# Changes to a nanobody against a HicB-like antitoxin protein

The target was the HicB-like antitoxin of toxin-antitoxin system domain-containing protein from Companilactobacillus.

Target sequence, possibly a single domain: MKAVYPIIMRNCKRNYYPYFIDIPDFDISLHAEDPYSGMQAARHRIVDEIDMLAENGKNIPRSNYIIPTSYQADIITLVDVDTNEFYNEKFEHENERHLSYN

Starting nanobody, numbered sequentially along the chain: QVQLVESGGGLVQAGGSLRLSCAASGRTSSFDEMGWFRQAPGKEREFVAAIDWKEGTPYYADSVKGRFTISRDNAKNTVYLQMNSLKPEDTAVYYCAAMYVETSRKESFVLDLYWGQGTQVTVSS

Predicted structure:
Amino acid sequence: MKAVYPIIMRNCKRNYYPYFIDIPDFDISLHAEDPYSGMQAARHRIVDEIDMLAENGKNIPRSNYIIPTSYQADIITLVDVDTNEFYNEKFEHENERHLSYN
Amino acid sequence: QVQLVESGGGLVQAGGSLRLSCAASGRTSSFDEMGWFRQAPGKEREFVAAIDWKEGTPYYADSVKGRFTISRDNAKNTVYLQMNSLKPEDTAVYYCAAMYVETSRKESFVLDLYWGQGTQVTVSS
């Protein structure tokens, strides 16, 4: 599955993991050390969330290309995800489960 | 599966004090930090304070340094926020968060956040 979602990042001025990241389509929040790490973590976390939603028979948010302009943030960007891109790493860690069938 | 229950919110006059508590229950053996965020009407949720669970190192937003103190009780899986010298600008819903260090597959270190329901703090002038 290929999809696109906005993420919202700002420096919250904490000393450790200073970037606060919101992923509003999934109601997910993260802290990261820098914007690059934040974008990578967001992509992985979205894929894991999509897989969990699919396993539980829940609705997966459609792609969202709208950059929210009402947020006060340092960085607002779109991230692209592909659930097949991370398949090999996830499959190697979860060989004993039917991840793709659930 | 962690459950977070906040308490201690309420109405207080400017210059007053409140103490928030947040108790974690369920399977709590692996969180790395607990902390507090707040959200005022029409504003984004913002970081307030956090405490490293093992070593007790506190972290504060600049806006609350010197006025707020975070502490924890490891035996009770509870974090506290002592809020002194309260200002009307501190009015918000305060959310407890449990935070887990998560190594992403390559180069990123992140904290994954789990939220409580929130408790209202209102500071009147």

No binder here was made or tested, and all structures and binding effects are computed predictions.

## Trial 1: S104Y

Against the target, S104Y made for a worse predicted binder. S104, in the binder's CDR3 loop, had only grazed H44 on a target helix. With tyrosine there, the complex could not be modelled reliably, perhaps because this pose left little room for a ring. The starting design remained the baseline.

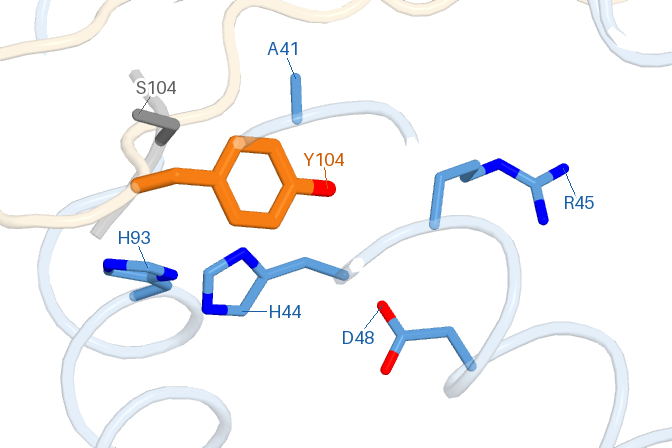
S104Y is shown with target H44, R45 and D48, with the old side chain gray, the new one orange and target residues blue. Here and below, any dashes link polar atoms that lie close in one sampled model; the text goes by what most predictions agree on, which may be fewer bonds.

## Trial 2: L113Y

The L113Y variant's engagement with the target was predicted to fade. L113, in CDR3, had formed a backbone hydrogen bond with target S29 and rested against the strand from S29 to H31. The variant had no dependable pose and was dropped. A larger side chain may have disturbed this close backbone pairing.

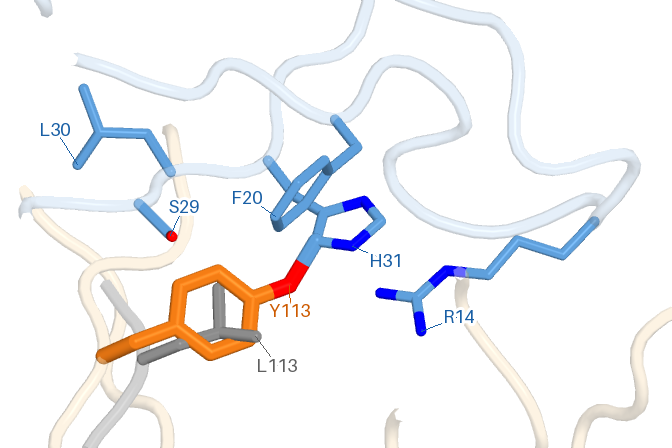
L113Y is shown with target F20, S29, L30 and H31.

## Trial 3: D32Y

In predicted binding, the D32Y variant was severely impaired. D32, in CDR1, had made no lasting contact with the target, yet replacing it left the binder's placement uncertain. The contacts did not explain the loss, and aspartate stayed.

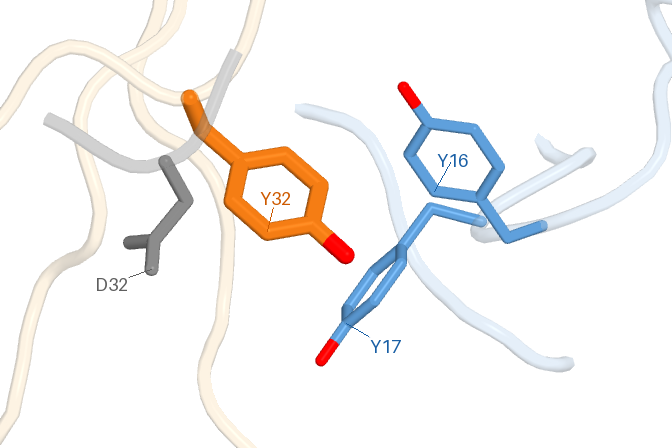
D32Y is shown with target Y16 and Y17.

## Trial 4: S104H

Placing S104H in the binder greatly weakened predicted binding. The serine's light touch on target H44 gave way to a complex with no well-defined arrangement. Histidine, like tyrosine, may have been too bulky for this CDR3 position in the starting pose, and the baseline stood.

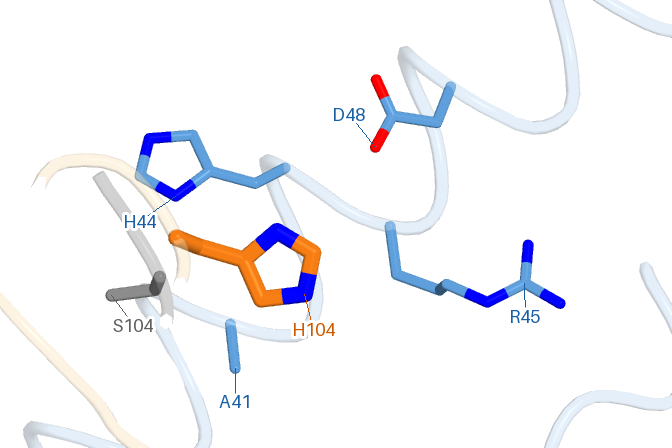
S104H is shown with target A41, H44, R45 and D48.

## Trial 5: E33Y

E33Y made for a far worse binder in the prediction. E33, in CDR1, had formed a salt bridge with R14 in a target loop. Tyrosine removed the charge and added a ring, and no trustworthy pose emerged, so the two effects could not be separated. Glutamate was retained.

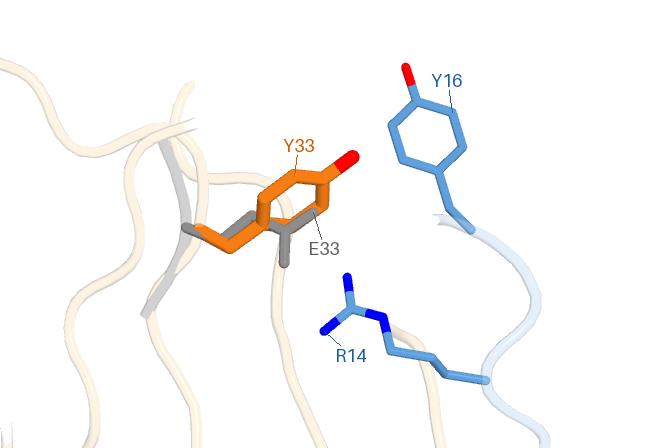
E33Y, laid onto the earlier design's pose, is shown with target R14 and Y16.

## Trial 6: D112R

The D112R variant's predicted engagement fell sharply. D112, in CDR3, had lain against target L30 and formed a salt bridge with target R45. The variant could not be placed with confidence and was discarded. A long, positive side chain so near the target's arginine would plausibly have been repelled.

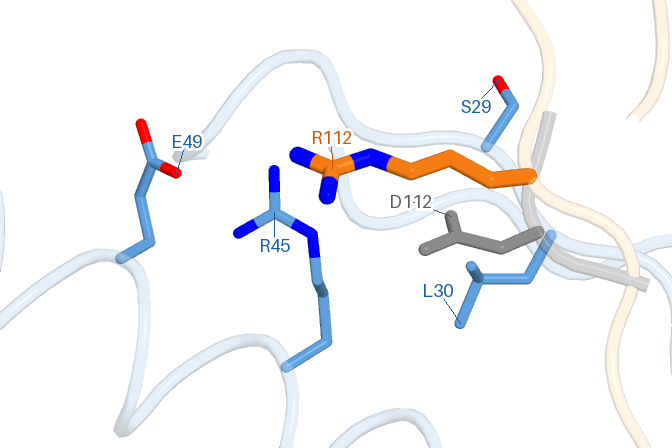
D112R is shown with target S29, L30, R45 and E49.

## Trial 7: D112V

Binding-wise, the D112V variant was predicted to be improved. The salt bridge to target R45 disappeared, and the pose shifted. V112 settled against target S29 and formed the backbone hydrogen bond previously made by L113. Valine favors extended backbone conformations, which may have helped CDR3 pair with the target strand in a new register.

Elsewhere, binder E107 gained contact with target S37 and Q40, and binder S108 with target Y17. The binder's Y59, V110 and L111 left the target's N15, A41 and Y17, respectively. The benefit may therefore have come from the rearrangement as a whole. D112V became the baseline.

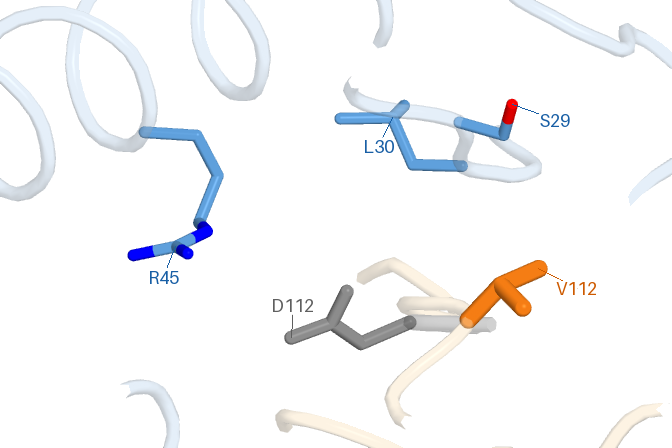
D112V is shown with target S29, L30 and R45.

## Trial 8: V110H

Introducing V110H was predicted to weaken binding greatly. In the shifted pose, V110 of CDR3 sat against target Y17 and H31 and made a backbone hydrogen bond with H31. Histidine left no credible pose, suggesting that a larger, more polar side chain fitted poorly between those rings. Valine stayed.

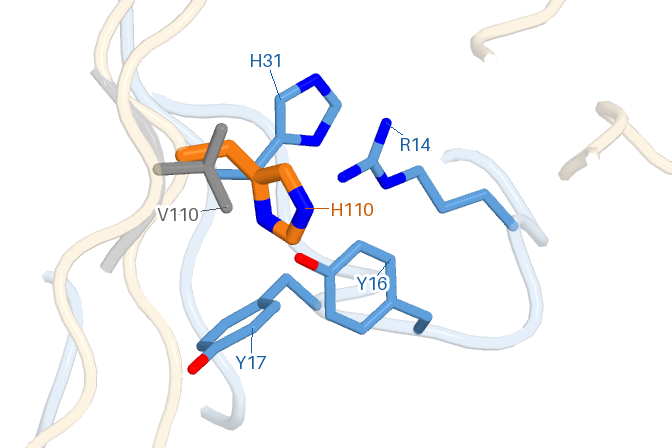
V110H, laid onto the earlier design's pose, is shown with target Y17 and H31.

## Trial 9: E107I

Against the target, E107I made for a better predicted binder. E107, in CDR3, had touched Y36, S37 and Q40 on a target helix and hydrogen-bonded to S37. Isoleucine kept only the packing against S37 and Q40. Nearby, binder R105 lost its salt bridge with target D48 and came against target E89.

A nonpolar side chain may have covered this helical surface at less cost than a charged one, which must shed bound water. E107I joined D112V in the baseline.

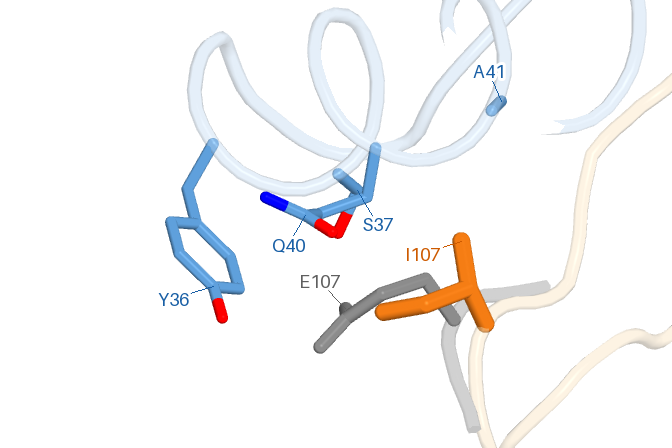
E107I is shown with target Y36, S37, Q40 and A41.

## Trial 10: S104Y

On this baseline, the S104Y variant's engagement was predicted to intensify. Serine had by now formed a hydrogen bond with target H44, and tyrosine replaced it with packing against that residue. Binder F109 also reached H44, while binder E102 gained a hydrogen bond to H44 and a salt bridge with target R45.

The same change had been unfavorable in trial 1. The rearranged CDR3 had probably made room for the ring, so its value depended on the surrounding pose. S104Y was carried forward.

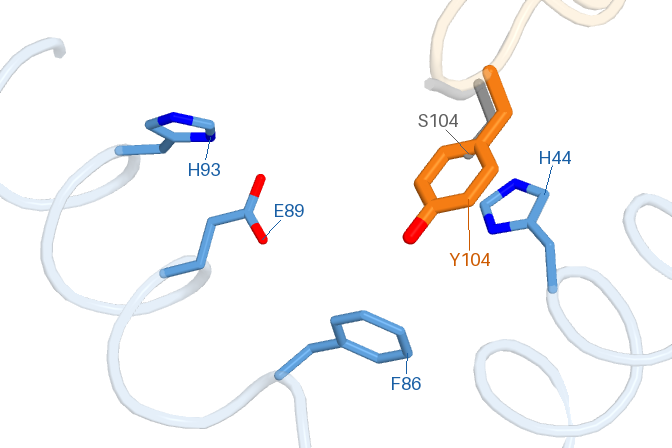
S104Y is shown with target H44, F86, E89 and H93.

## Trial 11: L111Y

In modelled binding, the L111Y variant was impaired. Both leucine and tyrosine at this CDR3 position lay against target R45, but the neighbors suffered. Binder E102 lost its salt bridge with R45, and binder F109 and V110 lost packing against target L30 and H31, respectively. The larger ring seemed to unsettle the loop, and leucine was kept.

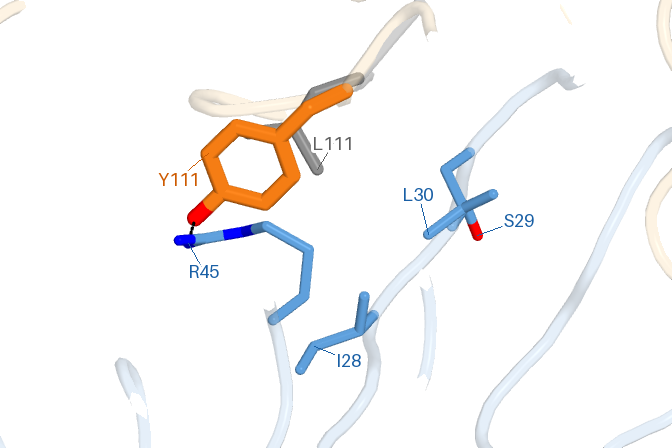
L111Y is shown with target I28, S29, L30 and R45.

## Trial 12: L113Y

This time, L113Y in the binder left predicted binding about as it was. Neither leucine nor tyrosine made a persistent target contact. Position 113 had withdrawn from the target strand since trial 2, which probably explained its new tolerance. The change was not adopted.

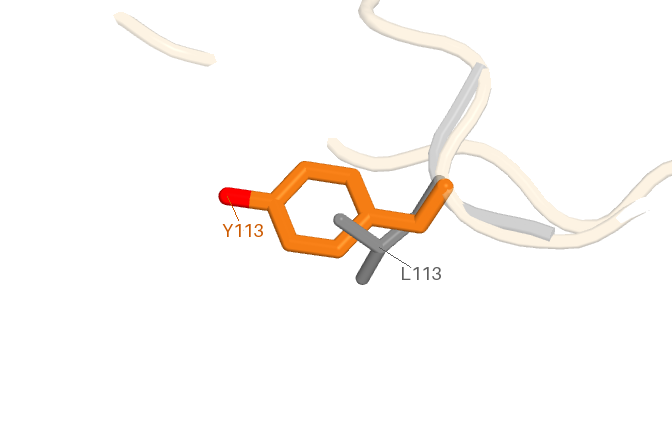
L113Y is shown with no target residue close enough to be drawn.

## Trial 13: M99L

M99L made for an essentially unchanged binder in the prediction. Methionine at this CDR3 position only brushed target H31, and leucine did the same. Exchanging similar nonpolar side chains at so slight a contact apparently mattered little, and M99 stayed.

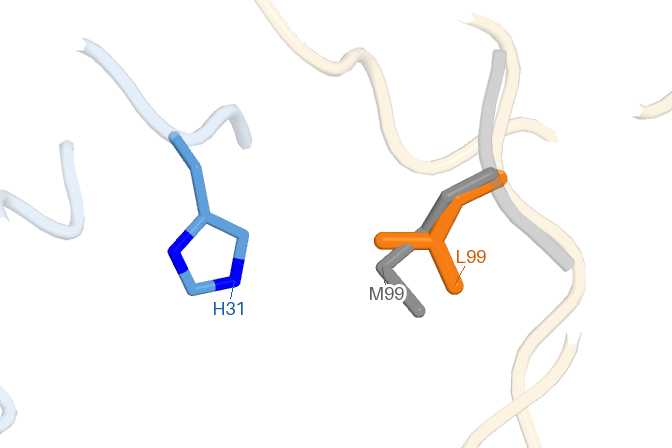
M99L is shown with target H31.

## Trial 14: Y104F

The Y104F variant's engagement was expected to remain steady. Phenylalanine lay against target H44 as tyrosine had, suggesting that the ring supplied the useful contact and the hydroxyl added little. The baseline kept tyrosine.

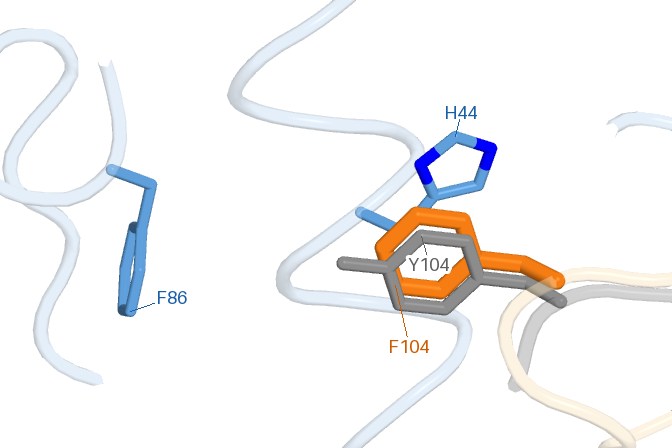
Y104F is shown with target H44 and F86.

## Trial 15: F109Y

Binding-wise, the F109Y variant was about unchanged in the model. F109, in CDR3, had nestled among target L30, A41, H44 and R45, and tyrosine kept all but H44. Binder E102 lost its hydrogen bond to H44 but also escaped the like charge of target D48. These effects may have offset each other, and phenylalanine remained.

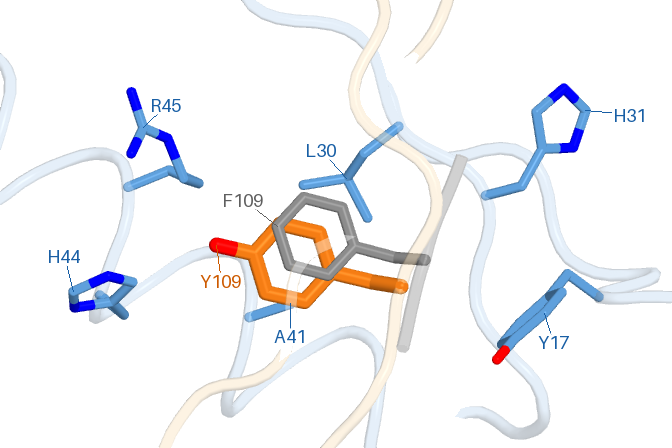
F109Y is shown with target L30, A41, H44 and R45.

## Trial 16: E33Q

Making E33Q in the binder had no clear effect on predicted binding. Glutamine gave up the salt bridge with target R14, but stayed against target Y16 and added a hydrogen bond to it. Binder D62, in the framework, gained a backbone hydrogen bond with target K13, while binder V110 lost packing against target H31.

The charge thus appeared dispensable in this pose. Tyrosine's bulk may have been the problem in trial 5, although that test preceded the shift. E33 was retained.

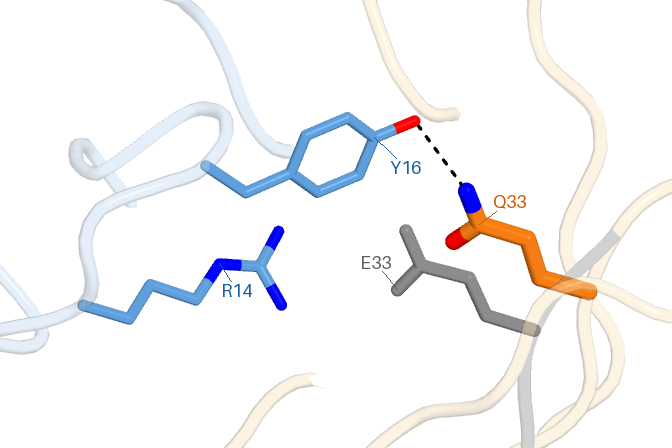
E33Q is shown with target R14 and Y16.

## The final design

The best design was S104Y+E107I+D112V. It was predicted to bind far better than the starting nanobody, although its modelled interface was only moderately certain.

Final sequence: QVQLVESGGGLVQAGGSLRLSCAASGRTSSFDEMGWFRQAPGKEREFVAAIDWKEGTPYYADSVKGRFTISRDNAKNTVYLQMNSLKPEDTAVYYCAAMYVETYRKISFVLVLYWGQGTQVTVSS

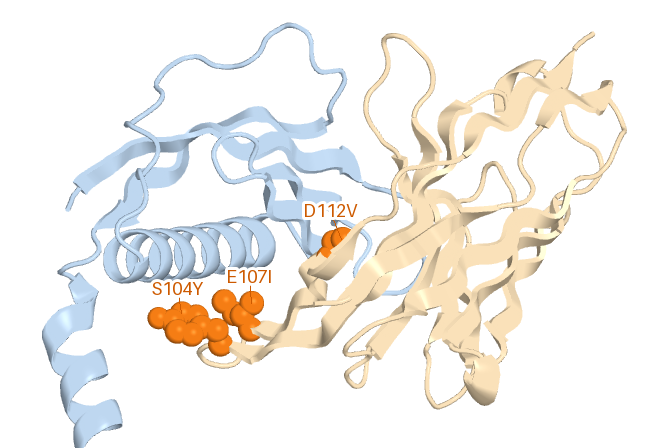
The final complex is shown with the target pale blue, the binder pale orange and the side chains that differ from the start as orange spheres.

## What the predictions favored

The predictions favored a CDR3 paired through its backbone with the target strand, with compact valines at binder positions 110 and 112 facing target H31 and S29. Against the adjoining helix, they favored isoleucine at 107 over target S37 and Q40, and tyrosine or phenylalanine at 104 against target H44. Either of those rings also served at 109, among target L30, A41 and R45, while leucine suited 111.

Around this core, binder E33, E102 and R105 formed salt bridges with target R14, R45 and E89, respectively. Only the first of these positions was varied, and neutral glutamine did about as well. Framework residues F37 and F47 covered target F20, H31, C12 and R14 between them, but were never changed.

The changes to avoid were histidine at 110 and tyrosine at 111, along with arginine at 112 and tyrosine at 32 or 33, which were tried only in the starting pose. Rings at 104 and 113 were also unfavorable in that pose, so the side chain this target favored at a position depended on how CDR3 lay along its strand.